# Side-chain replacements in a minibinder against YusZ

This site on the oxidoreductase YusZ from *Paenibacillus larvae* poses a mixed chemical problem. A binder must pair with the backbone of a strand, cover hydrophobic side chains on the neighbouring helices, and accommodate polar and charged groups around the rim.

Target sequence: MEVNFFGTVAVTKEVLPFMREQGRGKIVLISSISGRVGFPSLAPYAASKFALEGFAESLRHEASPLGIDIILIEPGPFQTGIWEKSISSAQDRIAHSCLKKETARLEKEIRKSAASAGNPMDVIEILLQSLRAKHPKLRYTVGKGIRPTLAAKAFFPWRSFEKIVQRMLSKD

Starting 69-residue binder: SMRILIPFLFKSPDLDLVVPFVVDLDDDGNFTVRMSPFTNSDDDAEVARLARMSAEMVVEALERLKASQ

The two are predicted to dock like this:
Amino acid sequence: MEVNFFGTVAVTKEVLPFMREQGRGKIVLISSISGRVGFPSLAPYAASKFALEGFAESLRHEASPLGIDIILIEPGPFQTGIWEKSISSAQDRIAHSCLKKETARLEKEIRKSAASAGNPMDVIEILLQSLRAKHPKLRYTVGKGIRPTLAAKAFFPWRSFEKIVQRMLSKD
Amino acid sequence: SMRILIPFLFKSPDLDLVVPFVVDLDDDGNFTVRMSPFTNSDDDAEVARLARMSAEMVVEALERLKASQ
């Protein structure tokens, strides 16, 4: 069972009536770049974050007329160890599969990106920015390389983007 | 006053956790923060660590918001 997604929906539904009666409120959902782009070995994590992105988009159309701001924060990896645990666990499973070489290169690139990613202060700054905004954006993306990756996915046809990812995995 | 919901979501192969923060913020920037983590993990120490880390981020952002008013 997806505790993090369904738990988030449950809490959101619990607070909405109070915010509606007040005619104001903010719901700040912590998503991820993995809610916008799927990579191998991250499927369950990406699935929960993609669901969160769809939930937020749909809800914002209903909530904005009520004075309730729905906000997504999309950080790169934290310095929390979550990405390290996920990479290590995926690496163990891949060591027993036929895709070891391609996935190992992807994990190296993810580790390289995580090592250069911002620290918890970047999340604090983005939270502050979203809380200050009178009319906040739906999405606040933070972290190096996030914007170029999203742009590449948006502008390239899927087959081209898929080939780029596959070349990173198989043809050094 | 205003109510703010900030759920943090953590997912790894051995962890499925949400830490929702409910903040009541007044017009002077004073705030109260409540949280109630949901998890299927039995790693109580890791859950507590992530909840504390998340709380520190939320409180720091709110303190900066108050200082800017």
């Amino acid at each position: 069972m997806e505790v993090n997604f369904f738990g988030t929906v449950a809490v959101t539904k619990e607070v909405l009536p109070f915010m509606r009666e007040q005619g104001r409120g903010k719901i700040v959902l912590i998503s991820s770049i993995s809610g916008r782009v799927g990579f191998p070995s991250l499927a369950p994590y990406a699935a929960s974050k993609f669901a969160l992105e769809g939930f937020a988009e749909s809800l914002r159309h209903e909530a904005s007329p009520l004075g309730i701001d729905i906000i997504l924060i999309e950080p790169g990896p934290f310095q929390t160890g979550i990405w390290e645990k996920s990479i290590s666990s995926a690496q163990d499973r891949i060591a027993h599969s036929c895709l070891k070489k391609e996935t190992a290169r992807l994990e190296k690139e993810i580790r390289k990106s995580a090592a250069s990613a911002g620290n918890p202060m970047d999340v604090i700054e983005i939270l502050l920015q979203s809380l200050r905004a009178k009319h906040p954006k739906l999405r606040y993306t933070v972290g190096k390389g996030i914007r170029p990756t999203l742009a590449a996915k948006a502008f390239f046809p899927w087959r081209s983007f898929e080939k780029i990812v596959q070349r990173m995995l198989s043809k050094d | 006053s205003m109510r703010i919901l900030i759920p943090f979501l953590f997912k790894s192969p051995d962890l499925d956790l949400v830490v929702p923060f409910v903040v009541d913020l007044d017009d002077d920037g004073n705030f109260t923060v409540r949280m109630s983590p949901f998890t299927n993990s039995d790693d109580d120490a890791e859950v507590a660590r992530l909840a504390r880390m998340s709380a520190e981020m939320v409180v720091e952002a709110l303190e900066r918001l108050k200082a800017s008013q």

All structures and binding effects described here were predicted by computation, not measured. Each mutant was made from the incumbent, the best design up to that point. Residues belong to the binder unless labelled as the target's.

## E46->M

E46, in the binder's helix, lay against target K85. Replacing it with methionine left the prediction essentially unchanged, and the incumbent stayed. M46 touched the same lysine, suggesting that this contact did not need a negative charge.

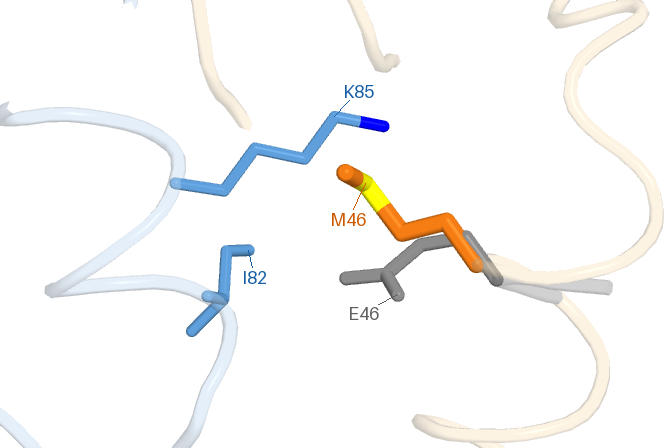
E46->M beside target I82 and K85, with the old side chain gray, the new one orange and target residues blue. Dashes in these pictures mark polar contacts in a single prediction; the text counts only contacts that most of the models share.

## K11->T and T39->M

K11, on the first strand, touched target E2, P44 and Y45; T39, on the third, grazed target V3. The pair was disfavored by the calculation. T11 kept target Y45 and hydrogen-bonded to target N4, while M39 made no lasting contact. Losing lysine's reach may have contributed.

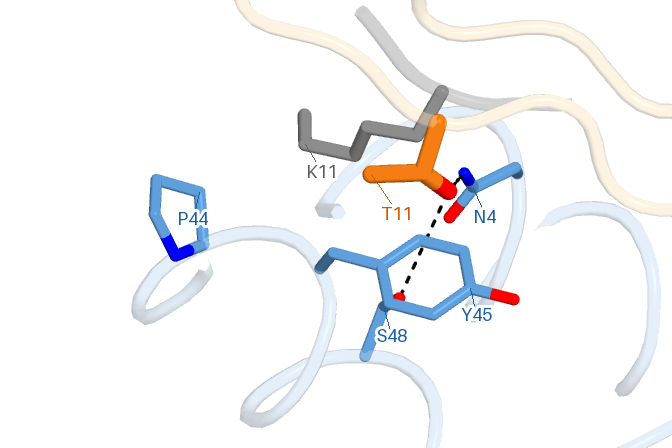
K11->T near target N4, P44 and Y45, with the old binder overlaid on the new pose.

## L5->F and A61->K

On the first strand, L5 nestled among target V11, T12, V15 and I27 and paired its backbone with target K26 and V28. Helical A61 met target L127. This mutant came out far behind in the prediction, with no reliable binding arrangement. Either larger side chain could have crowded its hydrophobic patch.

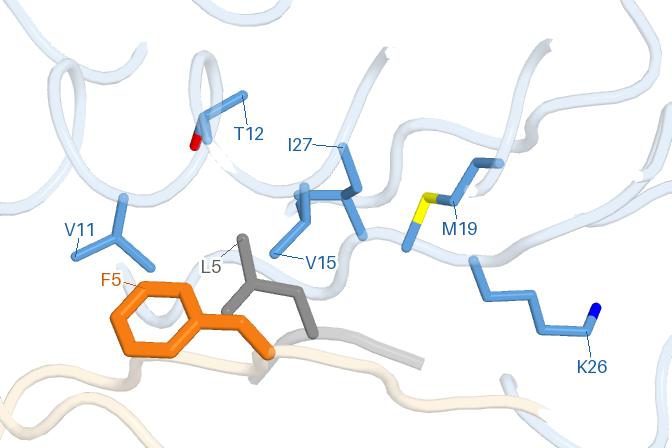
L5->F overlaid on the earlier pose, near target V11, T12, V15 and I27.

## L5->K and R49->H

L5 occupied that same patch, while R49 in the helix hydrogen-bonded to the backbone of target T80. These replacements were predicted to diminish binding sharply. The binder could not be placed with confidence; burying lysine's charge is a plausible cause, as is shortening the arginine.

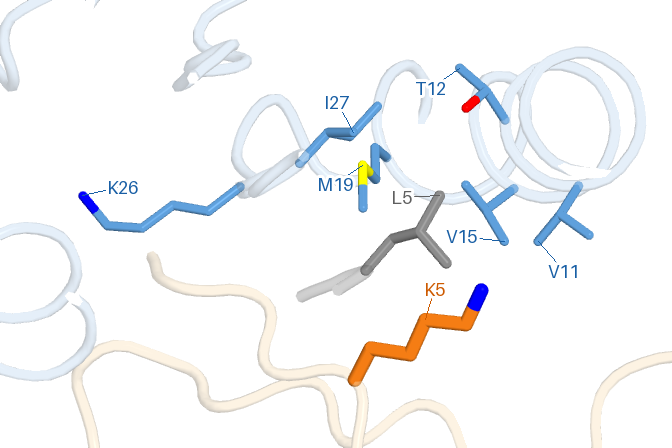
L5->K overlaid on the earlier pose, near target V11, V15 and I27.

## I4->W and P13->I

First-strand I4 rested on target K26 and L131, and loop residue P13 on target S89. The calculation strongly disfavored the mutant. No dependable pose emerged, perhaps because tryptophan was too bulky or because the loop needed proline's rigidity.

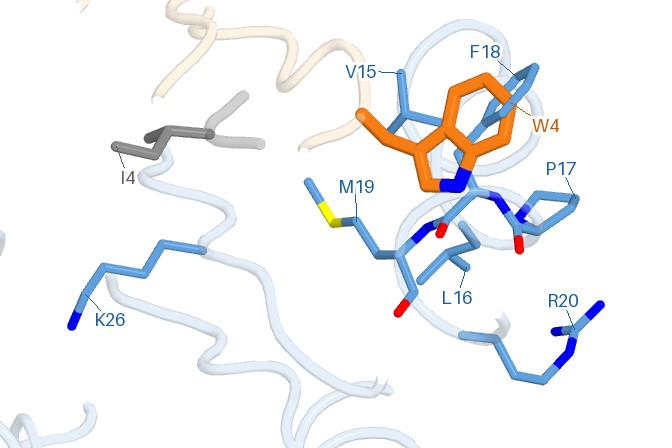
I4->W overlaid on the earlier pose, near target V15, M19 and K26.

## L62->Y

L62, in the helix, only brushed target L131. With tyrosine there, the modelled interface deteriorated severely and its geometry became uncertain. So light a contact hardly explains this, although the larger ring might have disturbed the binder's own packing.

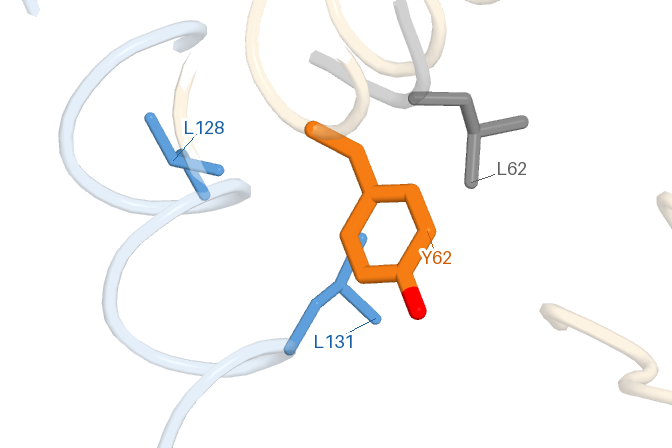
L62->Y overlaid on the earlier pose, near target L128 and L131.

## M2->R and D16->L

First-strand M2 lay against target G25 and K26. Second-strand D16 touched target E2 and hydrogen-bonded to target V3 and N4. The pair fell far behind in the prediction. R2 met target R24 and brought positive charge close to target K26, while L16 touched target V3 and N4 without hydrogen bonds. Repulsion and lost polar bonding are both likely costs.

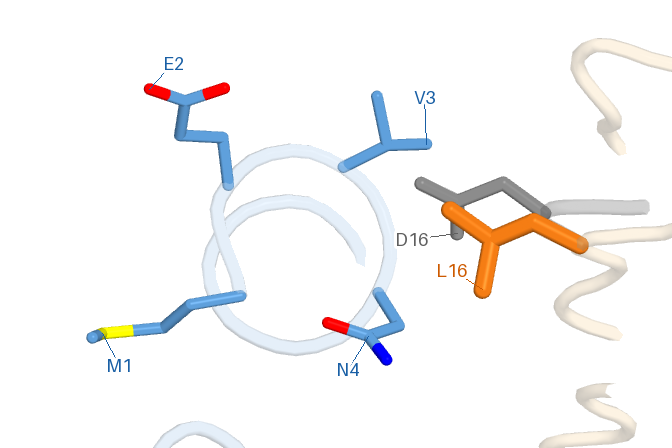
D16->L beside target M1, E2, V3 and N4.

## D16->S and L17->Y

D16 supplied those hydrogen bonds, whereas its neighbour L17 scarcely reached target N4. Predicted binding diminished greatly with these replacements, leaving no trustworthy pose. Serine may have been a poor substitute for the carboxylate, or tyrosine may not have fitted.

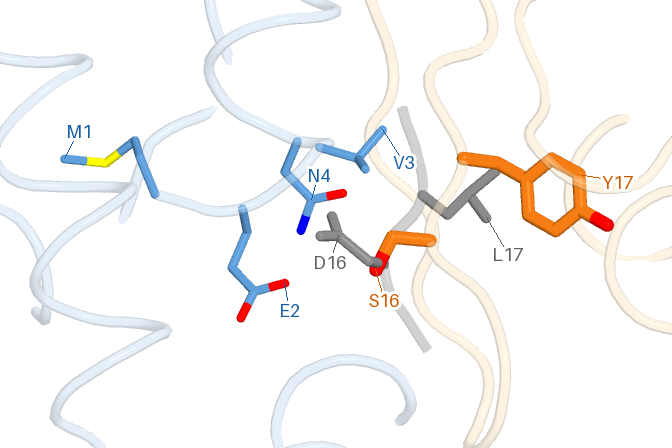
D16->S and L17->Y beside target M1, E2, V3 and N4.

## L9->G and A55->K

L9, on the first strand, pressed against target N4 and L52; helical A55 had no persistent target contact. The modelled interface improved greatly, and this mutant became the incumbent. G9 only skimmed target N4 and K49, K55 made no lasting contact, and D16 gained hydrogen bonds to the backbone of target M1 and E2. Removing leucine may have relieved crowding, but neither replacement was tested alone.

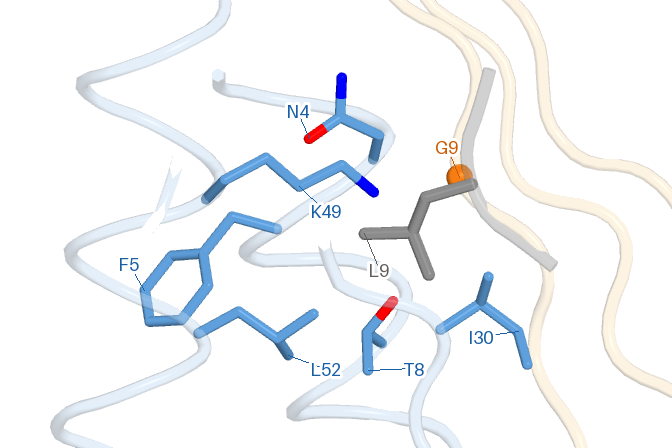
L9->G near target N4, K49 and L52.

## V18->F and D43->P

In the new incumbent, second-strand V18 sat on target G7, and loop residue D43 formed a salt bridge with target K85. The calculation heavily disfavored this pair. F18 spread across target N4, G7, T8 and V11, but P43 lost the bridge and I6 left target I30. The ring may have displaced nearby packing, or the loop may have suffered from the proline.

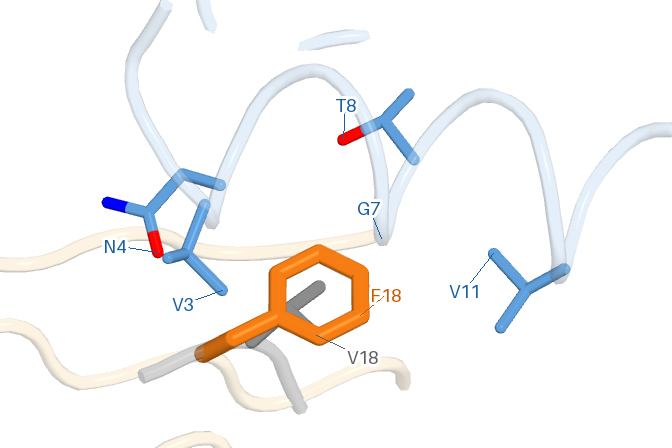
V18->F against target N4, G7, T8 and V11.

## L15->M

L15, on the second strand, had no regular partner on the target. Methionine came out far behind in the prediction. M15 also made no lasting contact, but I6 lost target I30, K11 lost target Y45, and D16 approached the like-charged target E2. The effect was presumably indirect.

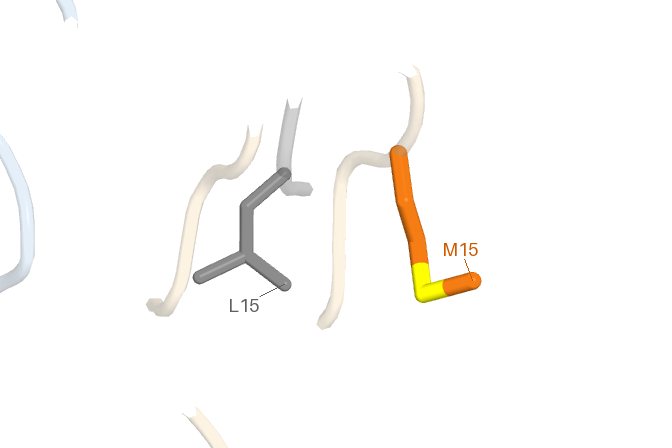
L15->M with the old binder overlaid on the new pose and no target residue close enough to draw.

## A61->S

A61 faced target L127 from the helix. Serine finished about level in the prediction and was not kept. S61 preserved that contact and hydrogen-bonded to the backbone of target I124, while D16 lost its bonds to target M1 and E2. A small polar group apparently fitted here.

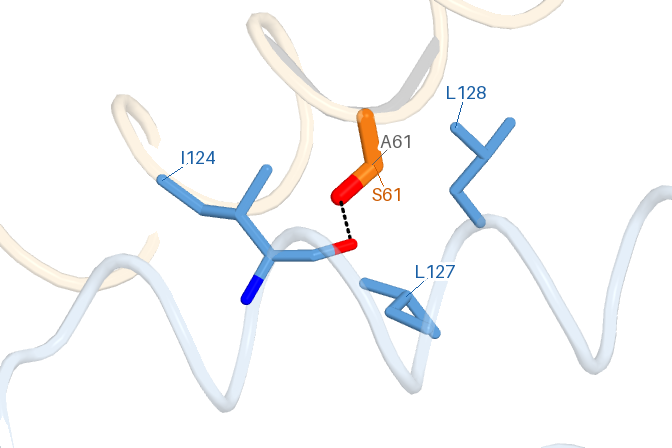
A61->S beside target I124, L127 and L128.

## R3->P and N40->D

First-strand R3 touched target F18 and M19 and paired with the backbone of target K26; loop residue N40 touched target V3. The modelled interface deteriorated markedly, and the binder shifted. P3 kept the backbone bond and met target M19, R24 and G25, whereas D40 lost its contact. An added negative charge may have suited that loop poorly.

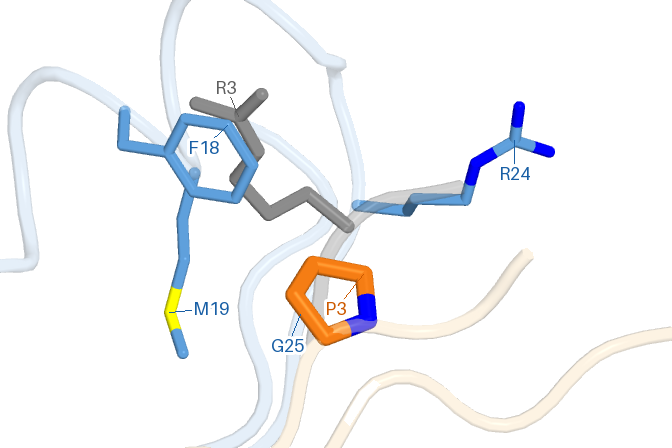
R3->P near target F18, M19, R24 and G25.

## R3->P and P20->L

R3, with those same contacts, was next replaced alongside second-strand P20, which lay on target V11. Predicted binding barely changed, so the incumbent remained. P3 made the same contacts as in the previous mutant, L20 kept target V11, and the backbones of F10 and L17 gained hydrogen bonds to target N4. This points toward N40->D as the earlier liability, although P20->L could have offset a cost of P3.

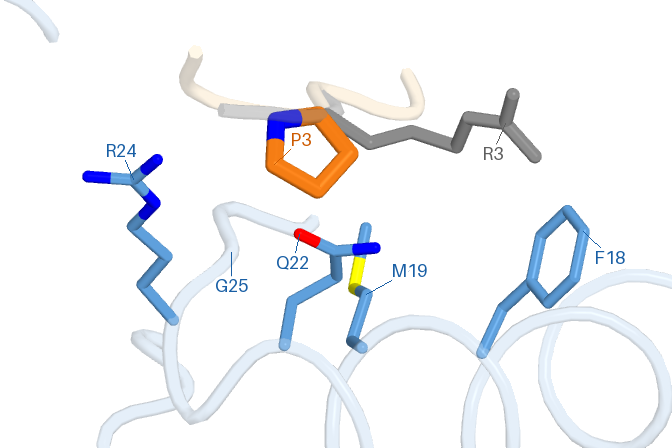
R3->P near target M19, Q22, R24 and G25.

## F8->V

F8, on the first strand, covered target I30. Valine was predicted to diminish binding substantially. V8 touched target W83 instead, and K11 traded target Y45 for target E2. The smaller side chain probably could not fill the space left by the ring.

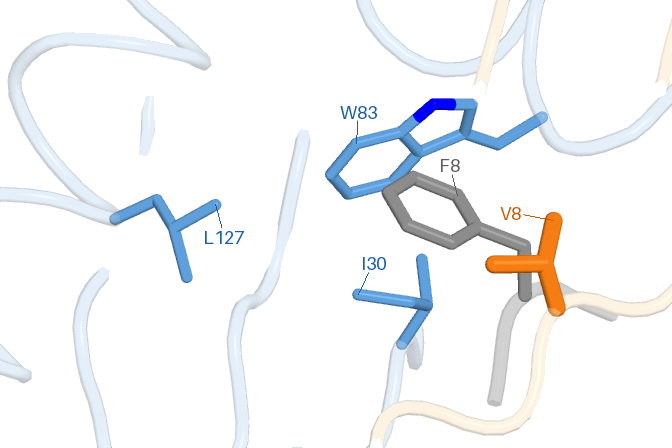
F8->V among target I30, W83 and L127.

## S1->D

The backbone of terminal S1 hydrogen-bonded to target R24. Aspartate came out behind in the prediction. D1 kept that bond without gaining a salt bridge. D16 lost its bonds to target M1 and E2, but A61->S had tolerated that loss, so the contacts offer no clear explanation.

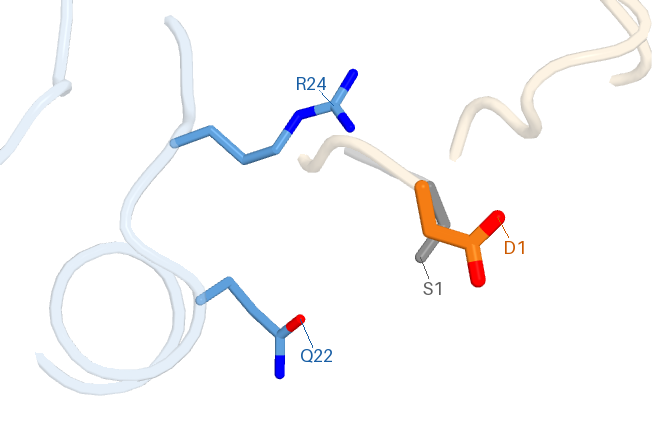
S1->D beside target Q22 and R24.

## P37->V

P37, on the third strand, made no sustained target contact. Valine was predicted to boost binding, and this mutant became the incumbent. V37 likewise had no target partner; elsewhere, S12 gained target I82 and D16 lost one hydrogen bond to target N4. Valine suits strands better than proline does, so it may have steadied the binder's sheet.

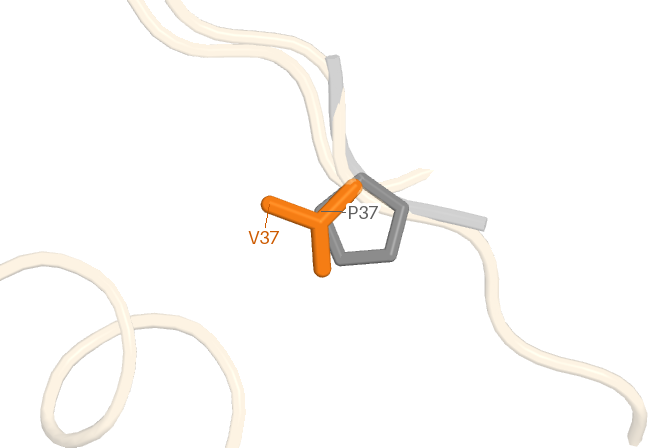
P37->V, with no target residue close enough to draw.

## The final design and what YusZ asks of a binder

The best design carried L9->G, A55->K and P37->V, and came out far ahead of the start in the prediction.

Final sequence: SMRILIPFGFKSPDLDLVVPFVVDLDDDGNFTVRMSVFTNSDDDAEVARLARMSKEMVVEALERLKASQ

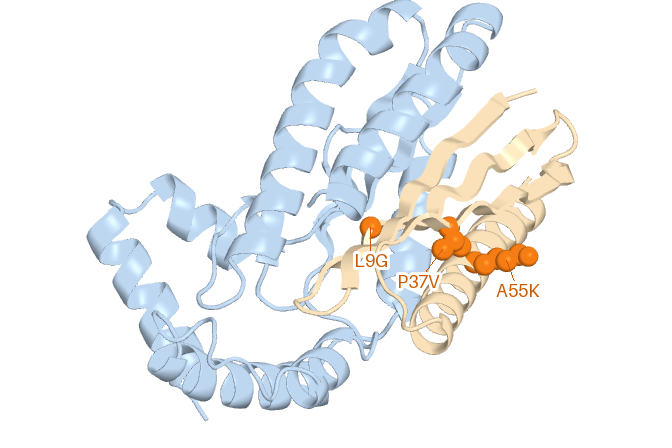
The final complex, with the target pale blue, the binder pale orange and the side chains changed from the start as orange spheres.

The predictions favor a first strand that pairs with target K26 and V28 through positions 3 and 5 and presents fitted hydrophobic side chains: I4, L5, I6 and a large group such as F8 over target I30. They also favor designs keeping D16, which hydrogen-bonded to the backbone of target M1 through N4. On the helix, M57, a small residue at 61 and L65 covered the target's hydrophobic stretch from V123 to L128. At the rim, D43 and R64 formed salt bridges with target K85 and E125.

The calculation preferred G9 together with K55, and valine over proline at 37. It argued against valine at 8, methionine at 15, tyrosine at 62 and aspartate at 1, so even positions with little target contact deserve care. Extra bulk at 4, 5 or 18 and new charges at 2, 5, 40 or 61 also looked unfavorable, though these were seen only in paired replacements.